The starting design is a 121-residue nanobody (VHH) modelled against large ribosomal subunit protein eL18 from unclassified Candidatus Altiarchaeales. Every structure and binding outcome described here is computed rather than measured.

Target sequence: MPRTHEYEDPTRLRLIEELKEAARKNNAKIWRAIAKELSRSRKNRCSVNIWKINRYTSKGDVVVVPGKLLGDGTLDHKVEIAAFRFTESAKKKIEAAGGCVRTIPELVKKNPKGSNVIIMG

Starting binder sequence: EVQLVESGGGVVQPGGSLRLSCAASGFDFELFPMSWVRQAPGKGPEWVSAIFAANGRTYYADSVKGRFTISRDNSKNTLYLQMNSLRPEDTALYYCAKDKIVFEDAEEAISSQGTLVTVSS

Computed backbone of the complex, before any changes:
Amino acid sequence: MPRTHEYEDPTRLRLIEELKEAARKNNAKIWRAIAKELSRSRKNRCSVNIWKINRYTSKGDVVVVPGKLLGDGTLDHKVEIAAFRFTESAKKKIEAAGGCVRTIPELVKKNPKGSNVIIMG
Amino acid sequence: EVQLVESGGGVVQPGGSLRLSCAASGFDFELFPMSWVRQAPGKGPEWVSAIFAANGRTYYADSVKGRFTISRDNSKNTLYLQMNSLRPEDTALYYCAKDKIVFEDAEEAISSQGTLVTVSS
Repeated sequence: MPRTHEYEDPTRLRLIEELKEAARKNNAKIWRAIAKELSRSRKNRCSVNIWKINRYTSKGDVVVVPGKLLGDGTLDHKVEIAAFRFTESAKKKIEAAGGCVRTIPELVKKNPKGSNVIIMG
Repeated sequence: EVQLVESGGGVVQPGGSLRLSCAASGFDFELFPMSWVRQAPGKGPEWVSAIFAANGRTYYADSVKGRFTISRDNSKNTLYLQMNSLRPEDTALYYCAKDKIVFEDAEEAISSQGTLVTVSS
């Protein structure tokens, strides 16, 4: 199959490199692990729905999704969530529950060590 | 490549106990939530329990709460499920999973044969 790299989103490639640098600069394996998840082939990339966030988090948790966050399900508590991509439905549900939507670089800047960040994939 | 190998299953009487193990490789085990899923004969997969890396929180299905205890040993890349007070309805193939328990295709979360638990008198 040609070739996921021929069709790769430049934003994804740039983020992967940014995360590798952040991991090295901050001695933080989490960013390297997220870069690895973003590098997976298209068929193996993660997609996470709101119901999984709701089931596996509590009020105030900080979550990173190394992929796409989809809007299926309900969210009944506030969470701070960073993802590579959000559907509009997912954004609305997070905000309606009192939470925050961030890009992954924004989360790295806020929490360079990645302490207490939950990876959801 | 993610590899998960379950063990510790067997035949026990109602009220008995078993401890399941899951040996993990191919990823940074200590950074990801892990889960147990089971599939009873003739039924679809059922999420059982999850444990998170960042905060150590554990979650249980109502059907097993108080009887099962999930734990992990990051130094051995091993996930555990201590099952006490077993009932005939706990009879199932038990699988561990990285991140995912129930998603669009439960079989994509299953990467091994599982370990069979049979509870019968």

Numbering runs sequentially along each chain and follows no antibody scheme. The binder lies across two helical patches of the target and its C-terminal loop. At the first patch, binder E30 and K98 form salt bridges with target K29 and E37, respectively, while binder L31 and F32 supply nonpolar packing. At the second, binder W47, A50, F52, Y59 and I101 gather around target Y56, and binder V102 meets target W51. Binder F32, F52 and A54 reach the largely hydrophobic loop from target N116 to M120, and binder R57 pairs with target D61.

## Design 1: K100->H

Binder K100 has no stable contact with the target. The K100->H substitution is predicted to be neutral with respect to affinity. Histidine finds no lasting partner either, which suggests that this side chain contributes little to the interface. The starting design remains the running best.

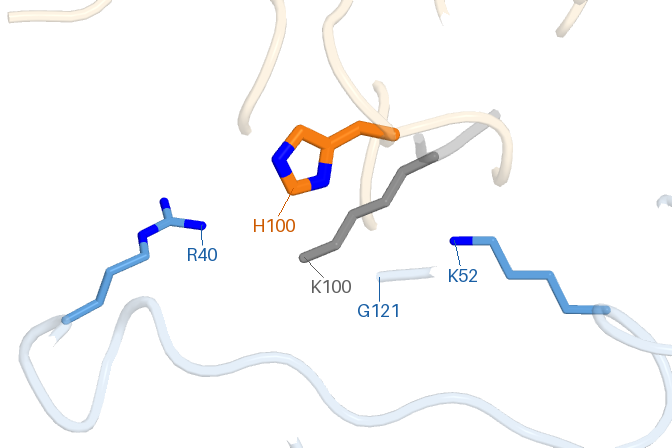
K100->H is shown with target R40, K52 and G121, with the old side chain in gray, the new one in orange and target residues in blue. Throughout, dashed lines are the polar contacts of just the one model drawn; a bond that most other predictions lack is treated as absent in the text.

## Design 2: P33->I

Binder P33 only grazes target I119. Introducing P33->I gives no shift in predicted binding, and the mutation is not kept. Isoleucine brushes target I119 and M120, apparently too lightly for its extra nonpolar surface to matter.

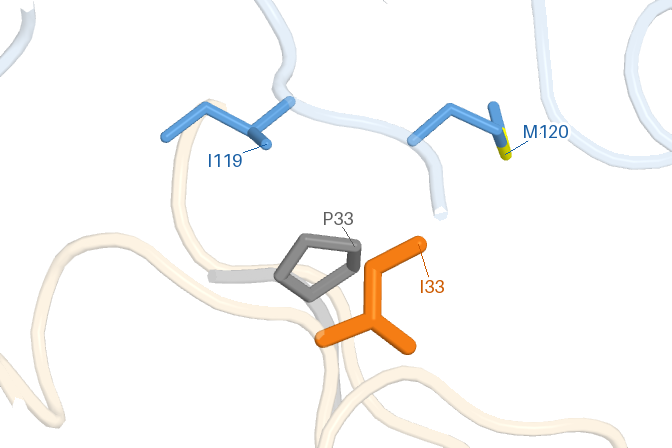
P33->I is shown beside target I119 and M120.

## Design 3: F32->W

Binder F32 rests against target A33, E37 and I119, spanning a helix and the C-terminal loop. The prediction for F32->W is a probable wash. Tryptophan keeps the packing with target E37 and I119 but loses A33. A larger aromatic ring seems to be tolerated without adding anything, and phenylalanine stays.

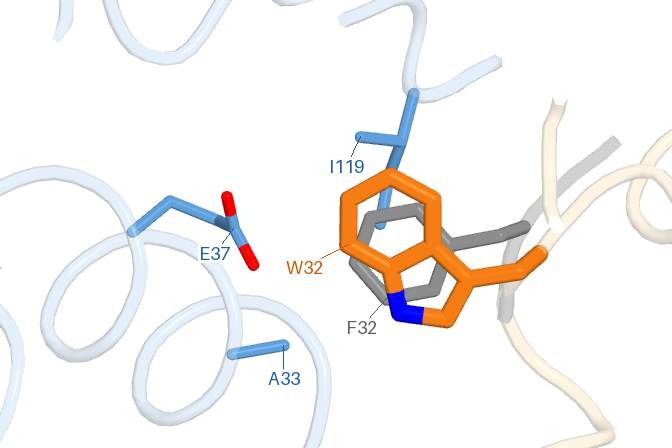
F32->W is shown with target A33, E37 and I119.

## Design 4: Y59->P and I101->D

Binder Y59 and I101 both lie against target Y56. The variant with Y59->P and I101->D is modelled to engage the target less strongly than the running best does. It has no reliable placement and is set aside. Proline may distort the binder's strand, and aspartate may be costly to bury beside an aromatic ring, but the two effects cannot be separated.

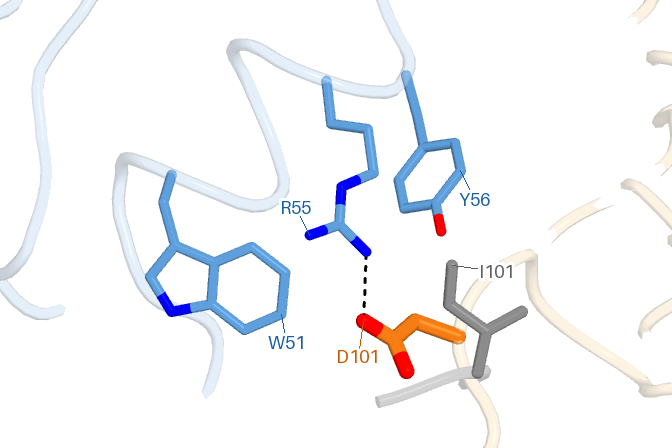
I101->D is shown near target W51, R55 and Y56.

## Design 5: D28->W and L31->E

Binder D28 lightly touches target K29 and A33, while binder L31 packs against that same lysine. The binder with D28->W and L31->E is expected to bind far less avidly than the running best. Its position on the target is uncertain, and neither mutation is kept. Loss of the leucine's packing is one plausible cause, although the bulky tryptophan could also be responsible.

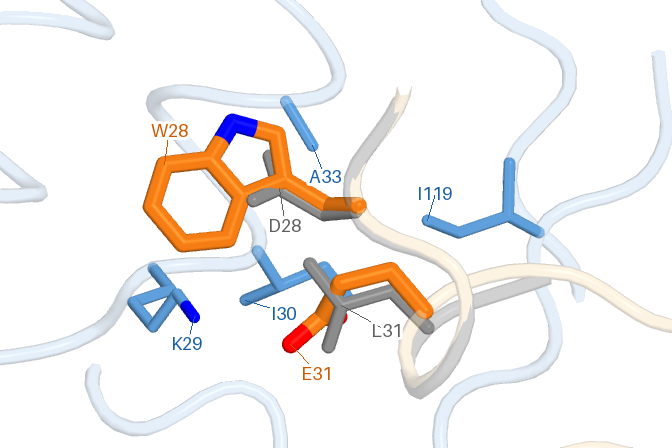
L31->E and D28->W are laid onto the earlier design's pose beside target K29, I30, A33 and I119.

## Design 6: F32->N

The ring of binder F32 contacts target A33, E37 and I119. The F32->N substitution sharply reduces predicted affinity and is not adopted. No dependable bound arrangement emerges. Since tryptophan is tolerated here, the likely reason is that a small polar amide cannot replace a broad nonpolar surface.

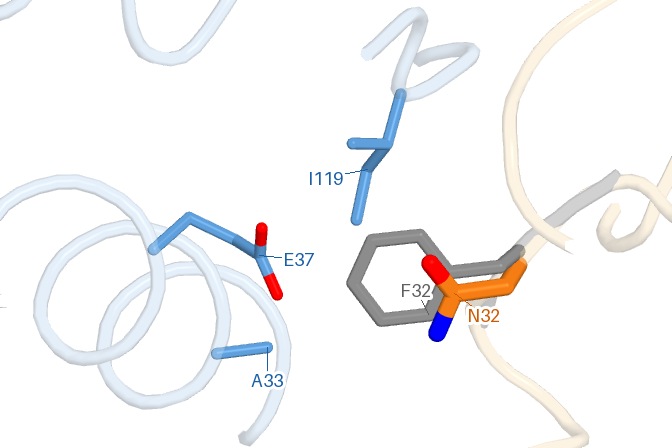
F32->N is overlaid on the earlier design's pose with target A33, E37 and I119.

## Design 7: P33->N and F103->P

Binder P33 sits just within reach of target I119, and binder F103 has no consistent target partner. Introducing P33->N and F103->P gives an improvement in predicted binding, and this design becomes the running best.

Binder N33 hydrogen-bonds to the backbone of target I119, which a proline side chain cannot do. Binder P103 skims target R55 and Y56, and the neighbouring binder E104 gains a salt bridge with target R55. The new hydrogen bond may anchor the target's loop, and P103 may stiffen the binder's own loop, but neither mutation can be credited alone.

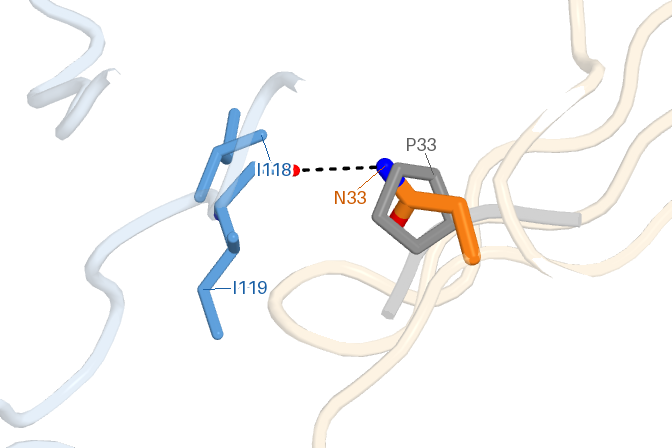
P33->N is shown next to target I118 and I119.

## Design 8: D99->N and V102->M

In the running best, binder D99 lies near the like charge of target E37, and binder V102 packs against target W51, K52 and Y56. The prediction for D99->N with V102->M is a probable large impairment, so both are dropped. Binder N99 grazes target I119 and G121, methionine keeps the valine's partners, and binder K98 is no longer close to target R40. Relieving like-charge pairs would ordinarily help, so these contacts do not explain the result.

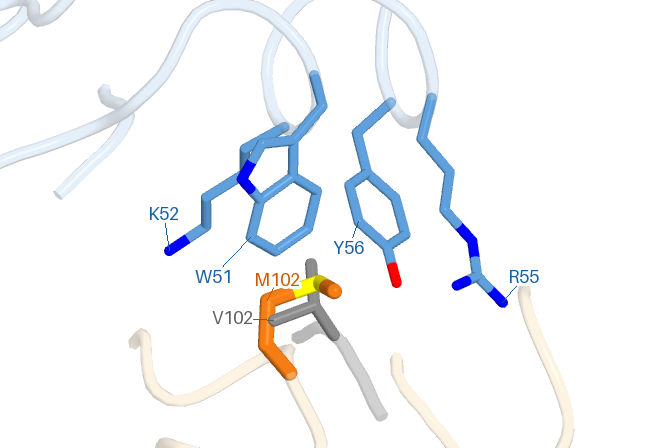
V102->M is shown with target W51, K52, R55 and Y56.

## Design 9: F32->K

Binder F32 still lies against target A33, E37 and I119. The F32->K variant is computed to engage the target far less strongly than the running best, which stands. Lysine forms a salt bridge with target E37 but gives up the ring's packing. Elsewhere, binder Y59 gains a hydrogen bond to the backbone of target Y56, and binder P103 settles against target R55. These additions apparently cannot make up for the lost aromatic surface.

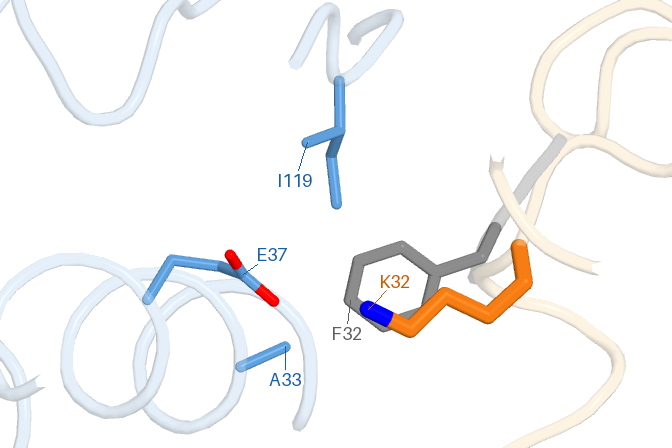
F32->K is shown beside target A33, E37 and I119.

## Design 10: F32->E

F32->E places an acid where the binder's ring meets target A33, E37 and I119. This binder is expected to bind far less avidly than the running best, and phenylalanine is retained. The variant cannot be placed with confidence. Glutamate probably sacrifices the nonpolar packing and may also repel target E37.

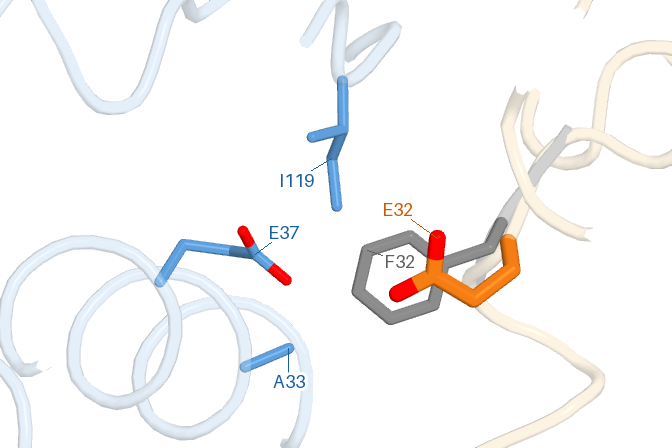
F32->E is shown near target A33, E37 and I119.

## Design 11: D99->S

Binder D99 sits close to another acid, target E37. The D99->S substitution greatly reduces predicted affinity and is not kept. Serine makes no stable target contact. Binder I101 loses its backbone hydrogen bond to target Y56, and binder E104 loses both its packing against target W51 and its salt bridge with target R55. These losses along the loop suggest that aspartate helps hold its shape, which would also fit the result for the design containing D99->N.

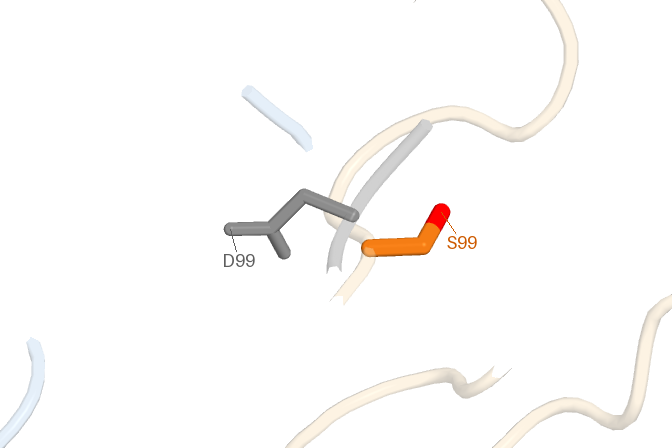
D99->S is shown with no target residue near enough to be drawn.

## Design 12: F52->I

Binder F52 contacts target Y56, I118 and M120. Introducing F52->I brings an improvement in modelled binding, and the mutation joins N33 and P103 in the running best. Isoleucine packs only against target I118, so added contact does not account for the gain. The smaller hydrophobic side chain may let the surrounding interface settle more comfortably.

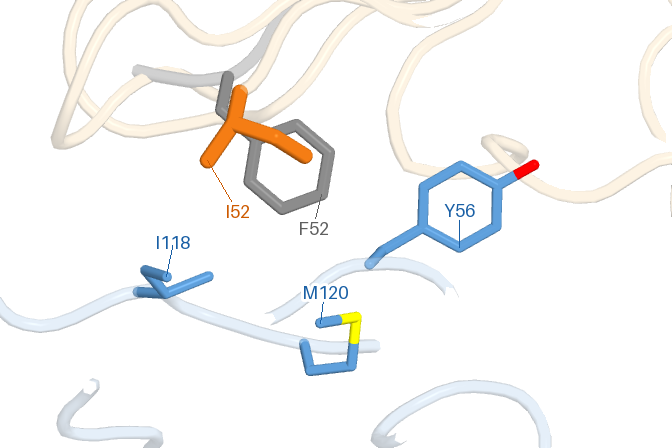
F52->I is shown with target Y56, I118 and M120.

## Design 13: Y59->V

Binder Y59 leans on target Y56. For Y59->V, the prediction is a probable impairment, and tyrosine stays. Valine still meets target Y56, binder R57 gains a hydrogen bond to that residue's backbone, and binder G26 gains a backbone hydrogen bond to target K36. Even so, a short branched side chain probably covers the target's ring less well than tyrosine does.

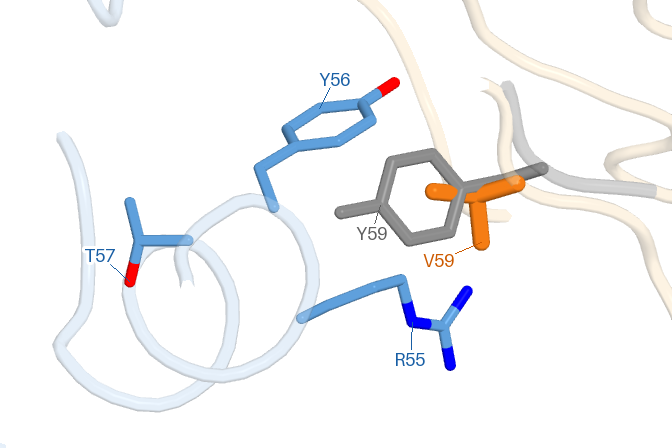
Y59->V is shown beside target R55, Y56 and T57.

## Design 14: F32->D and R57->T

Binder F32 packs against target A33, E37 and I119, while binder R57 hydrogen-bonds to target S58 and forms a salt bridge with target D61. The variant with F32->D and R57->T is predicted to engage the target far less strongly than the running best. It yields no trustworthy pose and is set aside. The other polar replacements of F32 suggest that aspartate could suffice to cause this, leaving the effect of R57->T unresolved.

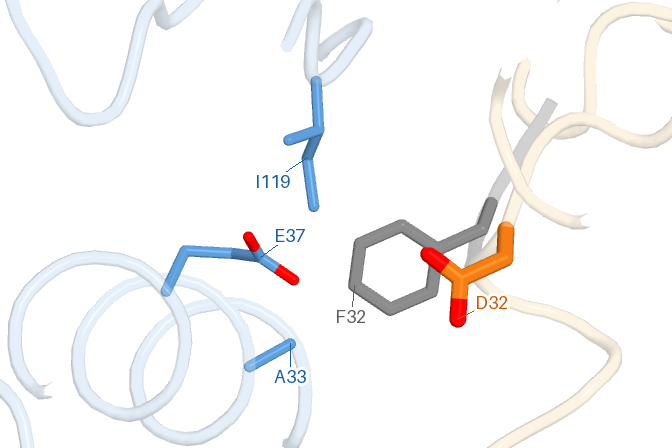
F32->D is shown with target A33, E37 and I119.

## Design 15: L31->Q and V102->K

Binder L31 rests on target K29 and I30, and binder V102 on target W51, K52 and Y56. The binder with L31->Q and V102->K is expected to bind far less avidly than the running best, so neither is carried forward. Glutamine keeps the leucine's partners and adds target A33, whereas lysine retains only target W51. Partly burying an amide could be costly, as could bringing a long cation near target K52 and R55, but the share of each is unknown.

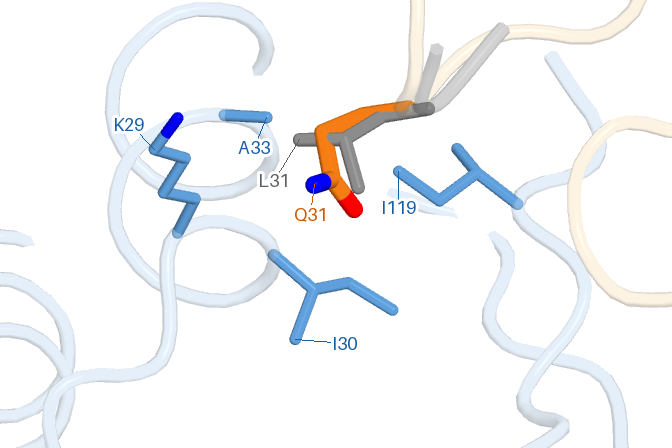
L31->Q is shown near target K29, I30, A33 and I119.

## Design 16: I101->W

Binder I101 packs against target K52, Y56 and M120 and makes a backbone hydrogen bond to that tyrosine. The I101->W substitution reduces predicted affinity and is not adopted. Tryptophan has the same packing partners, but the hydrogen bond disappears, perhaps because the larger ring pushes the backbone out of position.

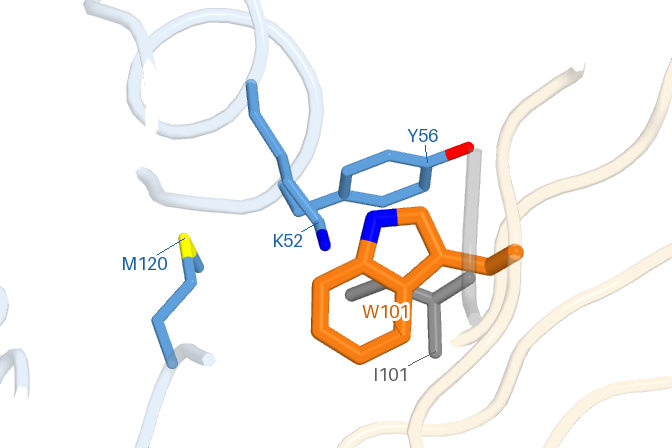
I101->W is shown with target K52, Y56 and M120.

## Design 17: K98->N

Binder K98 forms a salt bridge with target E37 while lying near the positive charge of target R40. Introducing K98->N gives a decline in predicted binding, so lysine is kept. Asparagine has no steady partner, and target Y56 gains contacts with binder W47, A50 and I52 while losing binder V102. The salt bridge appears to be worth more than the nearby repulsion costs.

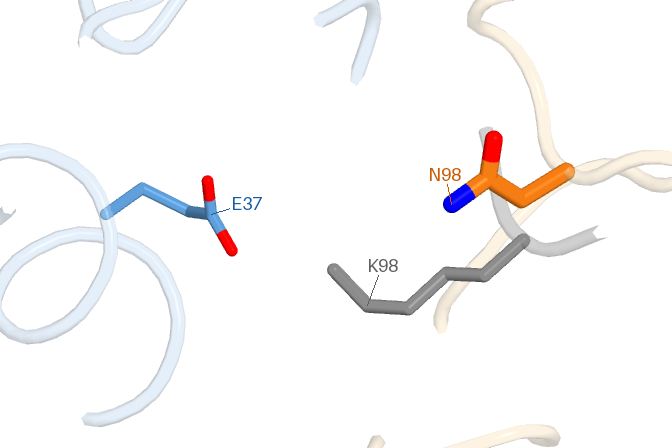
K98->N is shown beside target E37.

## Design 18: V102->A

Binder V102 sits against target W51, K52 and Y56. The prediction for V102->A is a probable large improvement, and the mutation is carried forward. Alanine keeps target W51 and Y56 as partners but no longer packs against target K52, and binder G26 gains a backbone hydrogen bond to target K36. That bond also appears with Y59->V, so it is unlikely to explain the gain alone. A methyl group may simply fit this patch with less crowding.

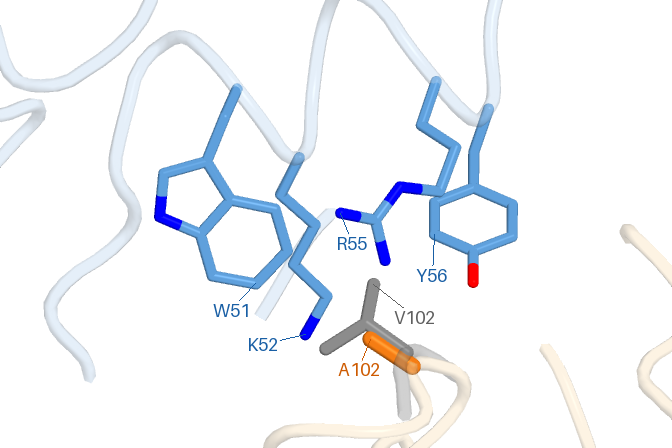
V102->A is shown with target W51, K52, R55 and Y56.

## The resulting interface

Design 18 ranks best overall, carrying P33->N, F52->I, V102->A and F103->P. Its interface is modelled with confidence, and its predicted binding is far better than that of the starting design.

Final binder sequence: EVQLVESGGGVVQPGGSLRLSCAASGFDFELFNMSWVRQAPGKGPEWVSAIIAANGRTYYADSVKGRFTISRDNSKNTLYLQMNSLRPEDTALYYCAKDKIAPEDAEEAISSQGTLVTVSS

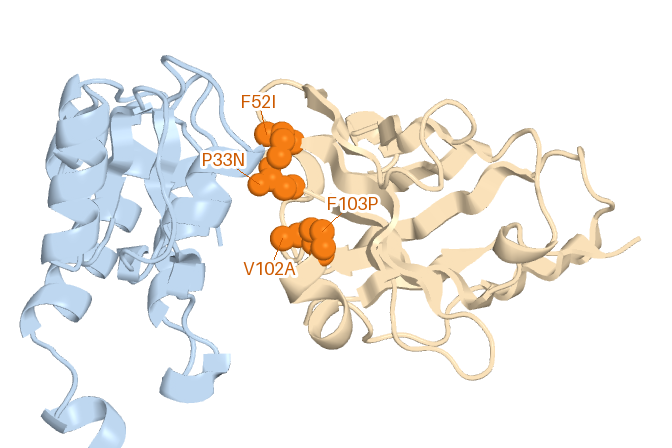
The whole final complex is shown with the target in pale blue, the binder in pale orange and the side chains that differ from the start as orange spheres.

Against target A33, E37 and I119, the predictions favor an aromatic residue at binder position 32. Around target W51 and Y56, they favor tyrosine at binder position 59, isoleucine at 101 and a small alanine at 102. Against target I118, they prefer isoleucine to phenylalanine at binder position 52. Fit therefore seems to matter more than side-chain size.

Among polar residues, the predictions favor binder K98 opposite target E37, and binder D99, probably for loop shape. Binder N33 and P103 are favored as a pair, bringing a hydrogen bond to the backbone of target I119 and a salt bridge from binder E104 to target R55. Binder L31 and R57 are reasonable to preserve, although neither is changed in isolation.

The predictions disfavor polar or charged residues at binder position 32, even one that forms a salt bridge, along with tryptophan at 101, valine at 59 and removal of the charge at 98 or 99. Long side chains at binder position 102 also warrant caution, though that evidence comes only from paired mutations.